# Nanobody substitutions against a CUB domain of human CUB and sushi domain-containing protein 3

The site on this CUB domain of human CUB and sushi domain-containing protein 3 is mostly β-strand, with nonpolar side chains set among small polar ones. A binder has to cover the greasy parts without burying polar groups that then lack partners. Every structure and effect described here comes from computation, not measurement.

Target sequence: CLSNFTAPMGTVLSPDYPEGYGNNLNCIWTIISDPGSRIHLSFNDFDLESQFDFLAVKDGDSPESPILGTFTGAEVPSHLTSNSHILRLEFQADHSMSGRGFNITYNTF

Starting nanobody: QVQLVESGGGSVQPGGSLRLSCVVSGYTYIRVLTGWFRQVPGKGLEWVSGIRGDTDRTYYADSVKGRFTISQDNAKNTVYLQMNSLKPEDTAMYYCAAPLVDLSTGEPYDYWGKGTQVTVSS

Co-folded model of the target and the binder:
Amino acid sequence: CLSNFTAPMGTVLSPDYPEGYGNNLNCIWTIISDPGSRIHLSFNDFDLESQFDFLAVKDGDSPESPILGTFTGAEVPSHLTSNSHILRLEFQADHSMSGRGFNITYNTF
Amino acid sequence: QVQLVESGGGSVQPGGSLRLSCVVSGYTYIRVLTGWFRQVPGKGLEWVSGIRGDTDRTYYADSVKGRFTISQDNAKNTVYLQMNSLKPEDTAMYYCAAPLVDLSTGEPYDYWGKGTQVTVSS
């Protein structure tokens, strides 16, 4: 899955949340706000197969953008704030067991 | 302590109208963006509309454009959502939300109301 989010507030859900995401996923979500704004993420729920499935949050629109965090397992991450007006979320799930997924709210400011 | 309190929900027939209110109170904050989300039981939250406190710029999800109008009265710290031409799929719990910036730390915090139910059924 591949999506751009341009709304100033919104939600990012893993596929089939909360019933469980599938295997062999490579999802990229890009949150794009107005230049000069920043983006705040809150994690409402988070449950990935530990050490097999990962969510990376990057500050910018490129795979080479600085990583703000890489998350796995069932511990809900702390909230994050971008330095730029673009956040890139990369979700990778392999052919192992899957978890419930995640429910993320974002706001711009 | 910051509070967001929604009101104005209720039951209407398809094609009807409702006006939701969100009163924001607290001692110290800067309100940048206030918005509405909605949730059908068993589904994820869906963003509906937002308004910037400083510019009055408004934003709408595609599913509600042309039917919903967001506005604010900053003297009363109140944000309104006028919902017209309501459809059964608009049935949900509607939440007011705002990221407020703590003046002492500069950190944003997300504040949410308790929600107000909107039901559209024939």

Numbering is sequential along each chain and follows no antibody scheme. At the outset, the nanobody's framework residues Phe37, Trp47 and Trp112 lie against the target's Ala7, Met9, Gly10, Thr11 and Thr105, with further contacts from all three CDRs. Each design makes substitutions in the template, the best nanobody so far, which is initially the starting sequence.

Design 1. Glycine 35 to proline alters a CDR1 residue that only grazes the target's Met9. The substitution is predicted to be strongly deleterious, and the complex cannot be modelled with confidence. Proline adds bulk and removes a backbone NH, either of which may disturb this strand.

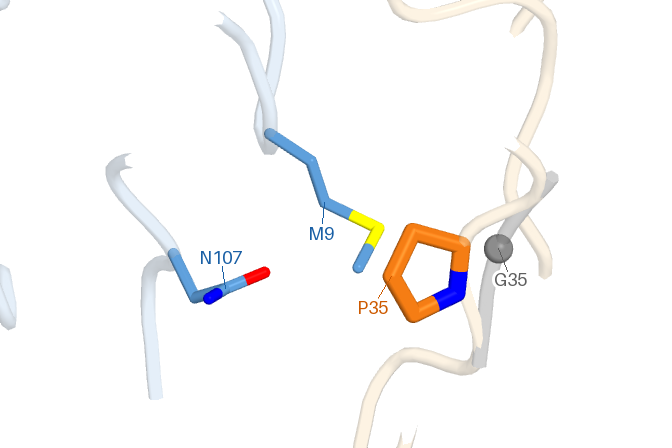
Glycine 35 to proline, overlaid on the template's pose near Met9 and Asn107, with the old side chain gray, the new one orange and target residues blue. Dashes in these pictures mark polar contacts in a single prediction; the text counts only contacts that most of the models share.

Design 2. Arginine 57 to glutamine, tyrosine 59 to histidine and proline 108 to tyrosine come together. Arg57 has no consistent target contact, Tyr59 rests on the target's Pro8, and Pro108 on its His40 and Phe109. The design scores below the template. Its pose is uncertain, and no single substitution can be blamed.

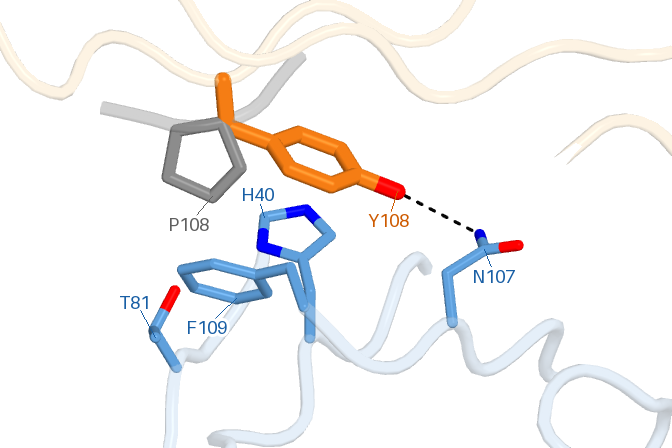
Proline 108 to tyrosine, with the target's His40, Thr81, Asn107 and Phe109.

Design 3. Leucine 33 to lysine, tyrosine 59 to serine and proline 99 to threonine replace residues touching the target's Pro8 and Met9, Pro8, and Asn107, respectively. The modelled interface deteriorates sharply, with no reliable pose. All three add polarity, which may weaken the packing.

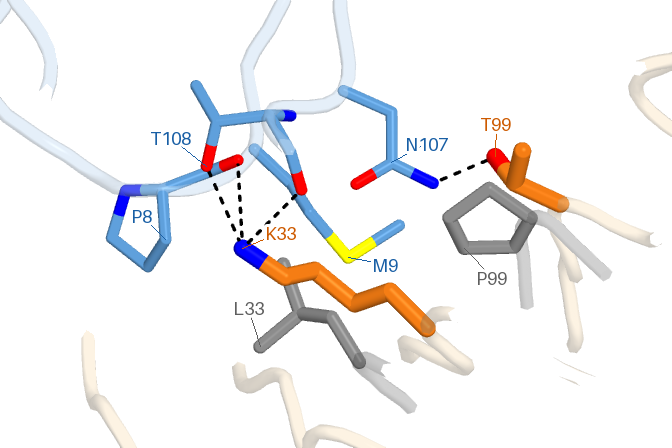
Leucine 33 to lysine and proline 99 to threonine, near the target's Pro8, Met9 and Asn107.

Design 4. Leucine 33 to serine and tyrosine 59 to valine change both residues on the target's Pro8, while threonine 34 to isoleucine changes one that brushes its Met9. The combination is expected to reduce affinity greatly. No dependable pose emerges; the smaller side chains may leave Pro8 uncovered.

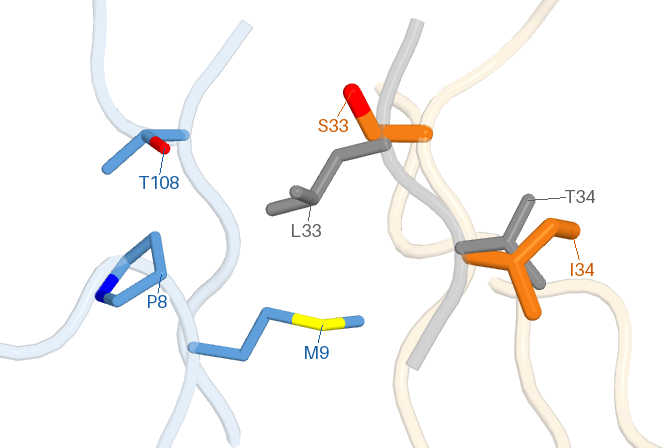
Leucine 33 to serine and threonine 34 to isoleucine, overlaid on the template's pose beside the target's Pro8 and Met9.

Design 5. Leucine 33 to arginine, at the contact with the target's Pro8 and Met9, is paired with arginine 57 to histidine, which lacks a regular contact. The pair is predicted to be very harmful, and the placement is uncertain. Position 33 is the likelier cause, since it lies in the interface.

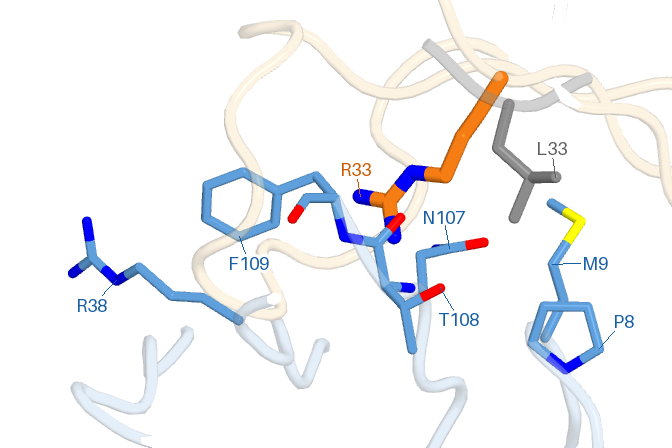
Leucine 33 to arginine, overlaid on the template's pose near the target's Pro8, Met9 and Asn107.

Design 6. Tyrosine 59 to phenylalanine, proline 99 to arginine and proline 108 to tryptophan alter the contacts with the target's Pro8, Asn107, and His40 and Phe109, respectively. This design scores far below the template and has no trustworthy pose. Losing two prolines might loosen CDR3, but the effects cannot be separated.

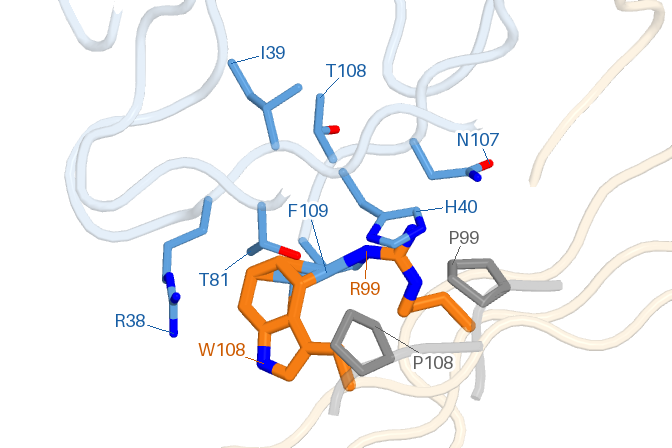
Proline 108 to tryptophan and proline 99 to arginine, near the target's His40, Asn107 and Phe109.

Design 7. Leucine 33 to valine and proline 108 to tryptophan are joined by aspartate 110 to alanine. Leu33 touches the target's Pro8 and Met9, Pro108 its His40 and Phe109, and Asp110 hydrogen-bonds to its His40, Ser42 and Asn107. The set is predicted to be deleterious. Without a credible pose, the cause remains open.

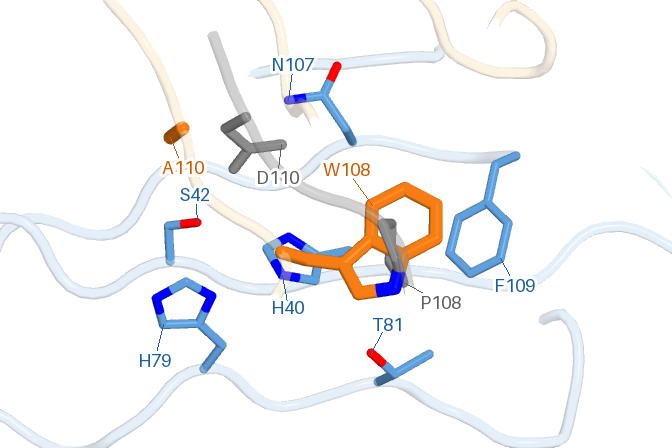
Proline 108 to tryptophan and aspartate 110 to alanine, near the target's His40, Ser42 and Phe109.

Design 8. Leucine 33 to arginine is made alone, at the contact with the target's Pro8 and Met9. The modelled interface deteriorates severely and the pose is unresolved. This substitution is therefore enough to account for design 5, probably because a long, charged side chain suits a nonpolar patch poorly.

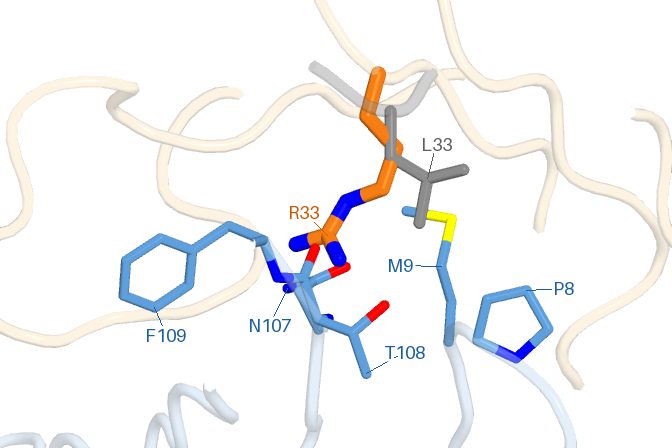
Leucine 33 to arginine, overlaid on the template's pose among the target's Pro8, Met9 and Phe109.

Design 9. Valine 32 to serine changes a residue with no stable contact, while tyrosine 59 to arginine and proline 108 to alanine change those on the target's Pro8 and on its His40 and Phe109. A large reduction in affinity is expected, and the docking is unreliable. Lost ring packing is one possible reason.

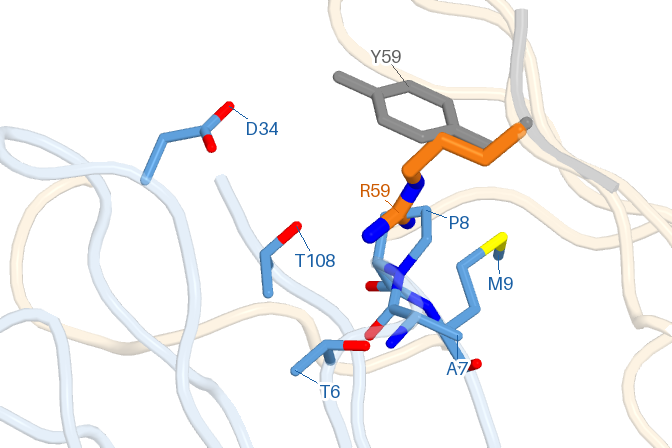
Tyrosine 59 to arginine, overlaid on the template's pose near the target's Ala7, Pro8 and Asp34.

Design 10. Leucine 33 to alanine, tyrosine 59 to aspartate and proline 99 to glutamate replace residues lying against the target's Pro8, Met9 and Asn107. Together they are predicted to be highly harmful. The pose is uncertain, but trading nonpolar surface for two carboxylates could make burial costly.

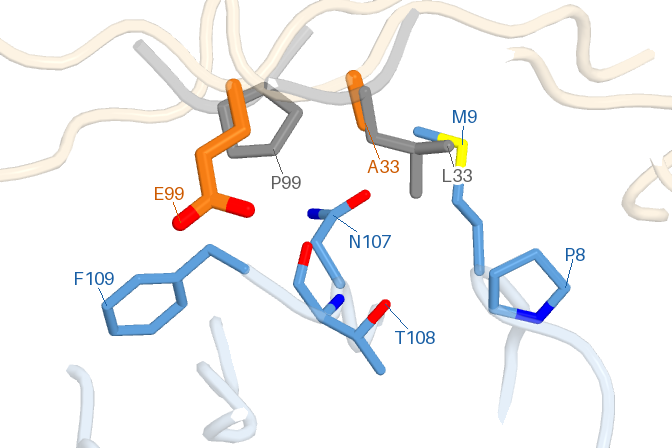
Leucine 33 to alanine and proline 99 to glutamate, overlaid on the template's pose near the target's Pro8, Met9 and Asn107.

Design 11. Glycine 35 to methionine adds a flexible side chain where the template just reaches the target's Met9. It scores far below the template, with no convincing pose. Together with design 1, this suggests a shortage of room.

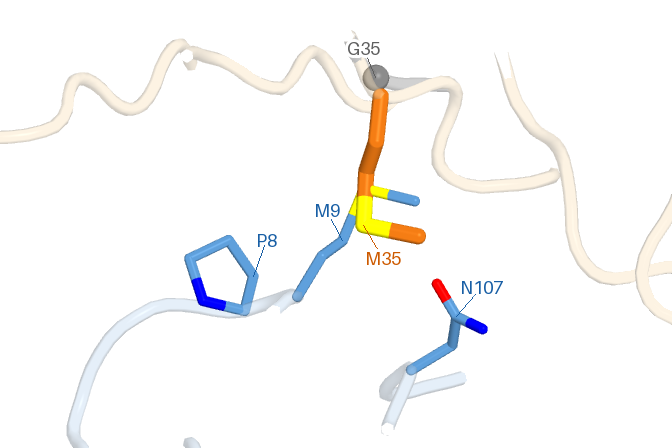
Glycine 35 to methionine, overlaid on the template's pose beside the target's Met9 and Asn107.

Design 12. Proline 108 to glutamate replaces the ring lying on the target's His40 and Phe109. It is expected to reduce affinity, and the pose is in doubt. Since every other replacement here also appears in a poorer design, proline may contribute both packing and loop shape.

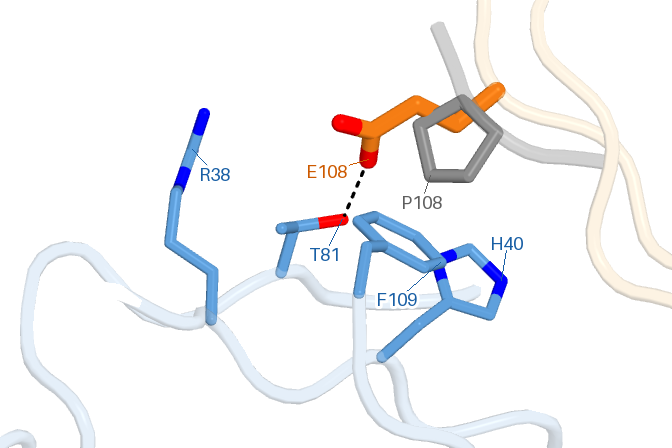
Proline 108 to glutamate, with the target's Arg38, His40 and Phe109.

Design 13. Leucine 33 to valine shortens the side chain on the target's Pro8 and Met9. The substitution is predicted to be neutral, and the template stays. Valine keeps both contacts, so a smaller branched hydrocarbon seems sufficient. The loss in design 7 thus probably arose in CDR3.

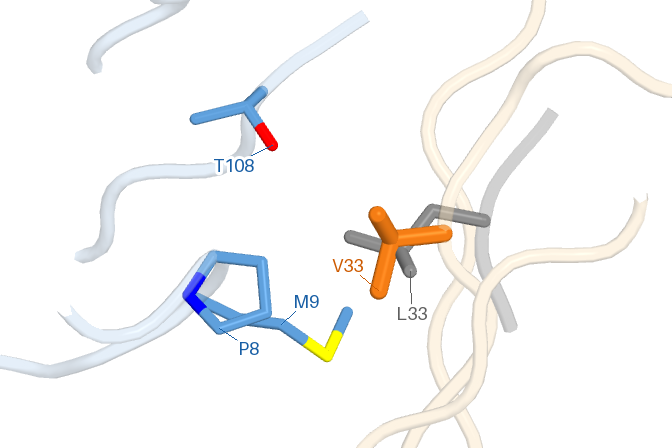
Leucine 33 to valine, beside the target's Pro8 and Met9.

Design 14. Tyrosine 59 to tryptophan enlarges the ring on the target's Pro8. The modelled interface improves greatly, and this becomes the template. Trp59 covers both Ala7 and Pro8, and that broader nonpolar contact probably explains the gain. Elsewhere, the nanobody's Trp47 gains the target's Thr11, Pro108 trades Phe109 for His79, and Asp110 loses its hydrogen bonds to Ser42 and Asn107.

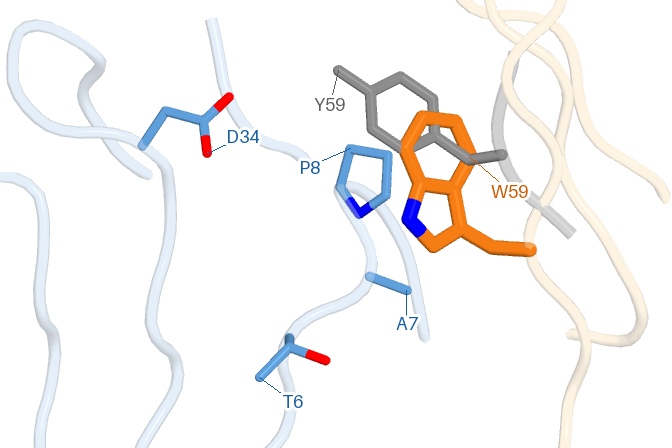
Tyrosine 59 to tryptophan, near the target's Thr6, Ala7 and Pro8.

Design 15. Tryptophan 59 to tyrosine, at the target's Ala7 and Pro8, accompanies alanine 97 to methionine and proline 99 to phenylalanine. Ala97 has no steady partner, and Pro99 now touches the target's Met9 and Asn107. The design is predicted to be beneficial and becomes the template. Phe99 lies against the target's His40, Asn107 and Phe109, Met97 skims Met9 and Asn107, and Tyr59 keeps only Pro8. The nanobody's Pro108 returns from His79 to Phe109, Asp110 regains Ser42, and Trp47 loses Thr11. Since Tyr59 is the starting residue, the gain points to the CDR3 pair, plausibly through added nonpolar packing, though neither is tested alone.

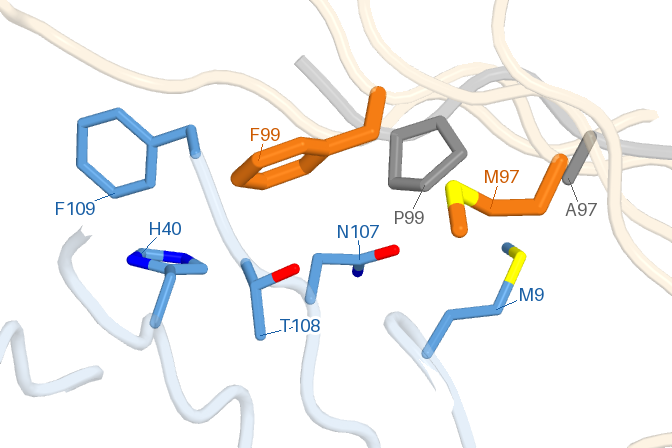
Proline 99 to phenylalanine and alanine 97 to methionine, with the target's Met9, His40, Asn107 and Phe109.

Design 16. Threonine 34 to valine swaps a hydroxyl for a methyl on a residue at the fringe of the target's Met9. It is predicted to be harmless but no help, and is not kept. The contact stays marginal, as suits a side chain of similar shape.

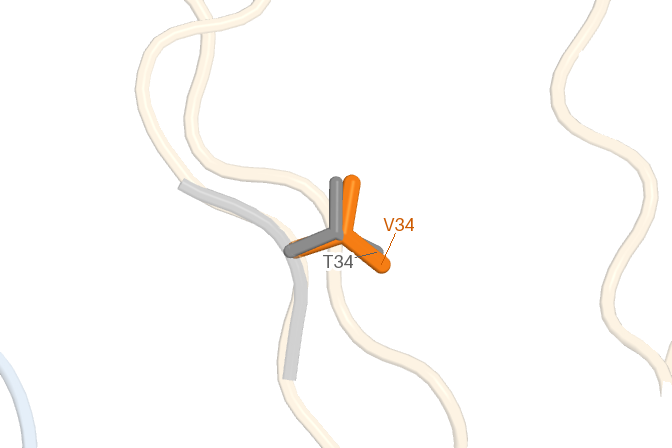
Threonine 34 to valine, with no target residue near enough to draw.

Design 17. Glycine 106 to tyrosine and aspartate 110 to leucine change a residue grazing the target's Phe109 and one hydrogen-bonded to its Ser42. The pair is expected to enhance affinity and is carried forward. Tyr106 lightly touches the target's Arg38 and Phe109, Leu110 brushes His40, Ser42, Thr105 and Asn107, and the nanobody's Leu33 gains Asn107. Removing a partly buried charge may help, but these faint contacts do not settle the cause or divide the credit.

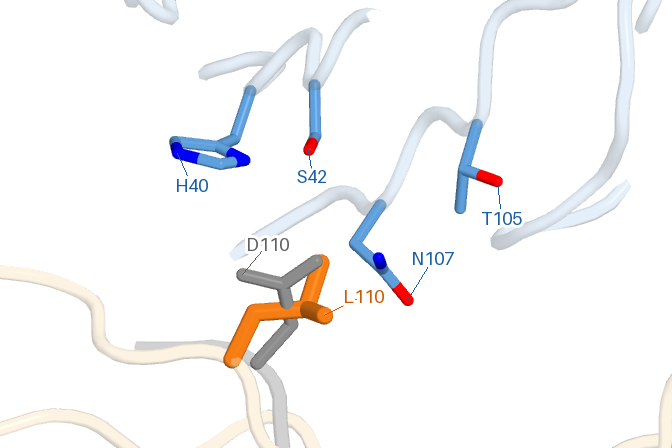
Aspartate 110 to leucine, with the target's His40, Ser42, Thr105 and Asn107.

Design 18. Glycine 35 to glutamine puts an amide where there is only slight contact with the target's Met9. The result scores far below the template and is dropped. Gln35 presses on Met9 and hydrogen-bonds to Asn107, while the nanobody's Tyr59 gains Met9 and Leu110 settles on His40. However, Phe37 loses the target's Met9 and Thr11, and Trp47 loses Ala7. The side chain seems to wedge the framework away, consistent with proline and methionine here.

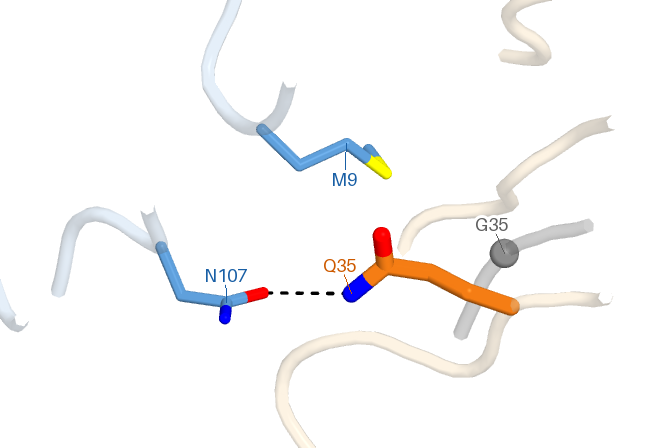
Glycine 35 to glutamine, beside the target's Met9 and Asn107.

Design 19. Valine 32 to serine alters a residue that now just reaches the target's Thr108 and Phe109. It is predicted to be harmful and is not kept. Ser32 retains those light contacts, and the nanobody's Arg52 gains hydrogen bonds to the target's Thr108, including its backbone. The contacts do not explain the decline.

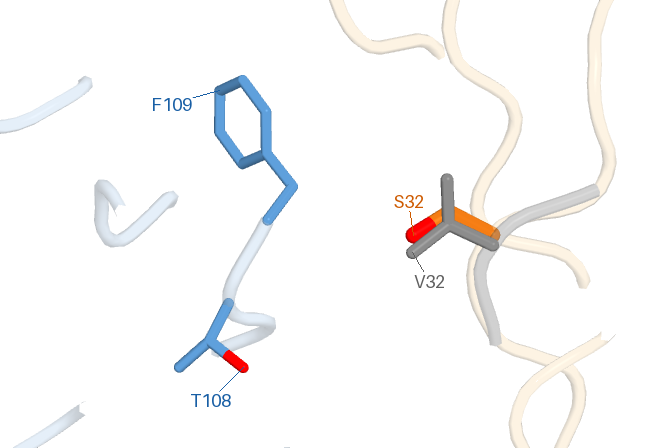
Valine 32 to serine, near the target's Thr108 and Phe109.

The best design overall is design 17, which adds Met97, Phe99, Tyr106 and Leu110 to the starting nanobody. It scores far above the start, and its interface is modelled with confidence.

Final nanobody: QVQLVESGGGSVQPGGSLRLSCVVSGYTYIRVLTGWFRQVPGKGLEWVSGIRGDTDRTYYADSVKGRFTISQDNAKNTVYLQMNSLKPEDTAMYYCMAFLVDLSTYEPYLYWGKGTQVTVSS

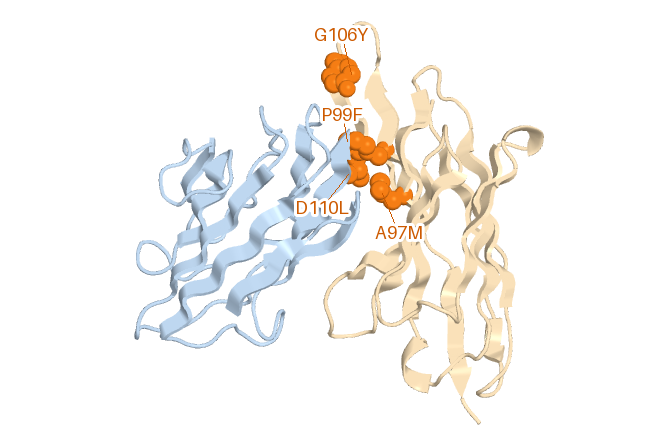
The final complex, with the target pale blue, the nanobody pale orange and the substituted side chains as orange spheres.

The predictions favor close, largely nonpolar coverage of two patches on this target. At its Ala7 to Thr11 stretch, they favor leucine or valine at nanobody position 33 and tyrosine or tryptophan at 59. Tryptophan is better in the starting background but is untested with the final CDR3. Framework residues Phe37, Trp47 and Trp112, never varied, cover this stretch and the target's Thr105, while Leu45 and Trp47 make backbone hydrogen bonds to its Asn103 and Thr11.

At the target's His40, Asn107 and Phe109, the predictions favor keeping the nanobody's Pro108, alongside the unvaried Val101, and adding two pairs: Met97 with Phe99, and Tyr106 with Leu110. They disfavor replacing Gly35, even to gain a hydrogen bond, and also disfavor arginine at 33, glutamate at 108 and serine at 32.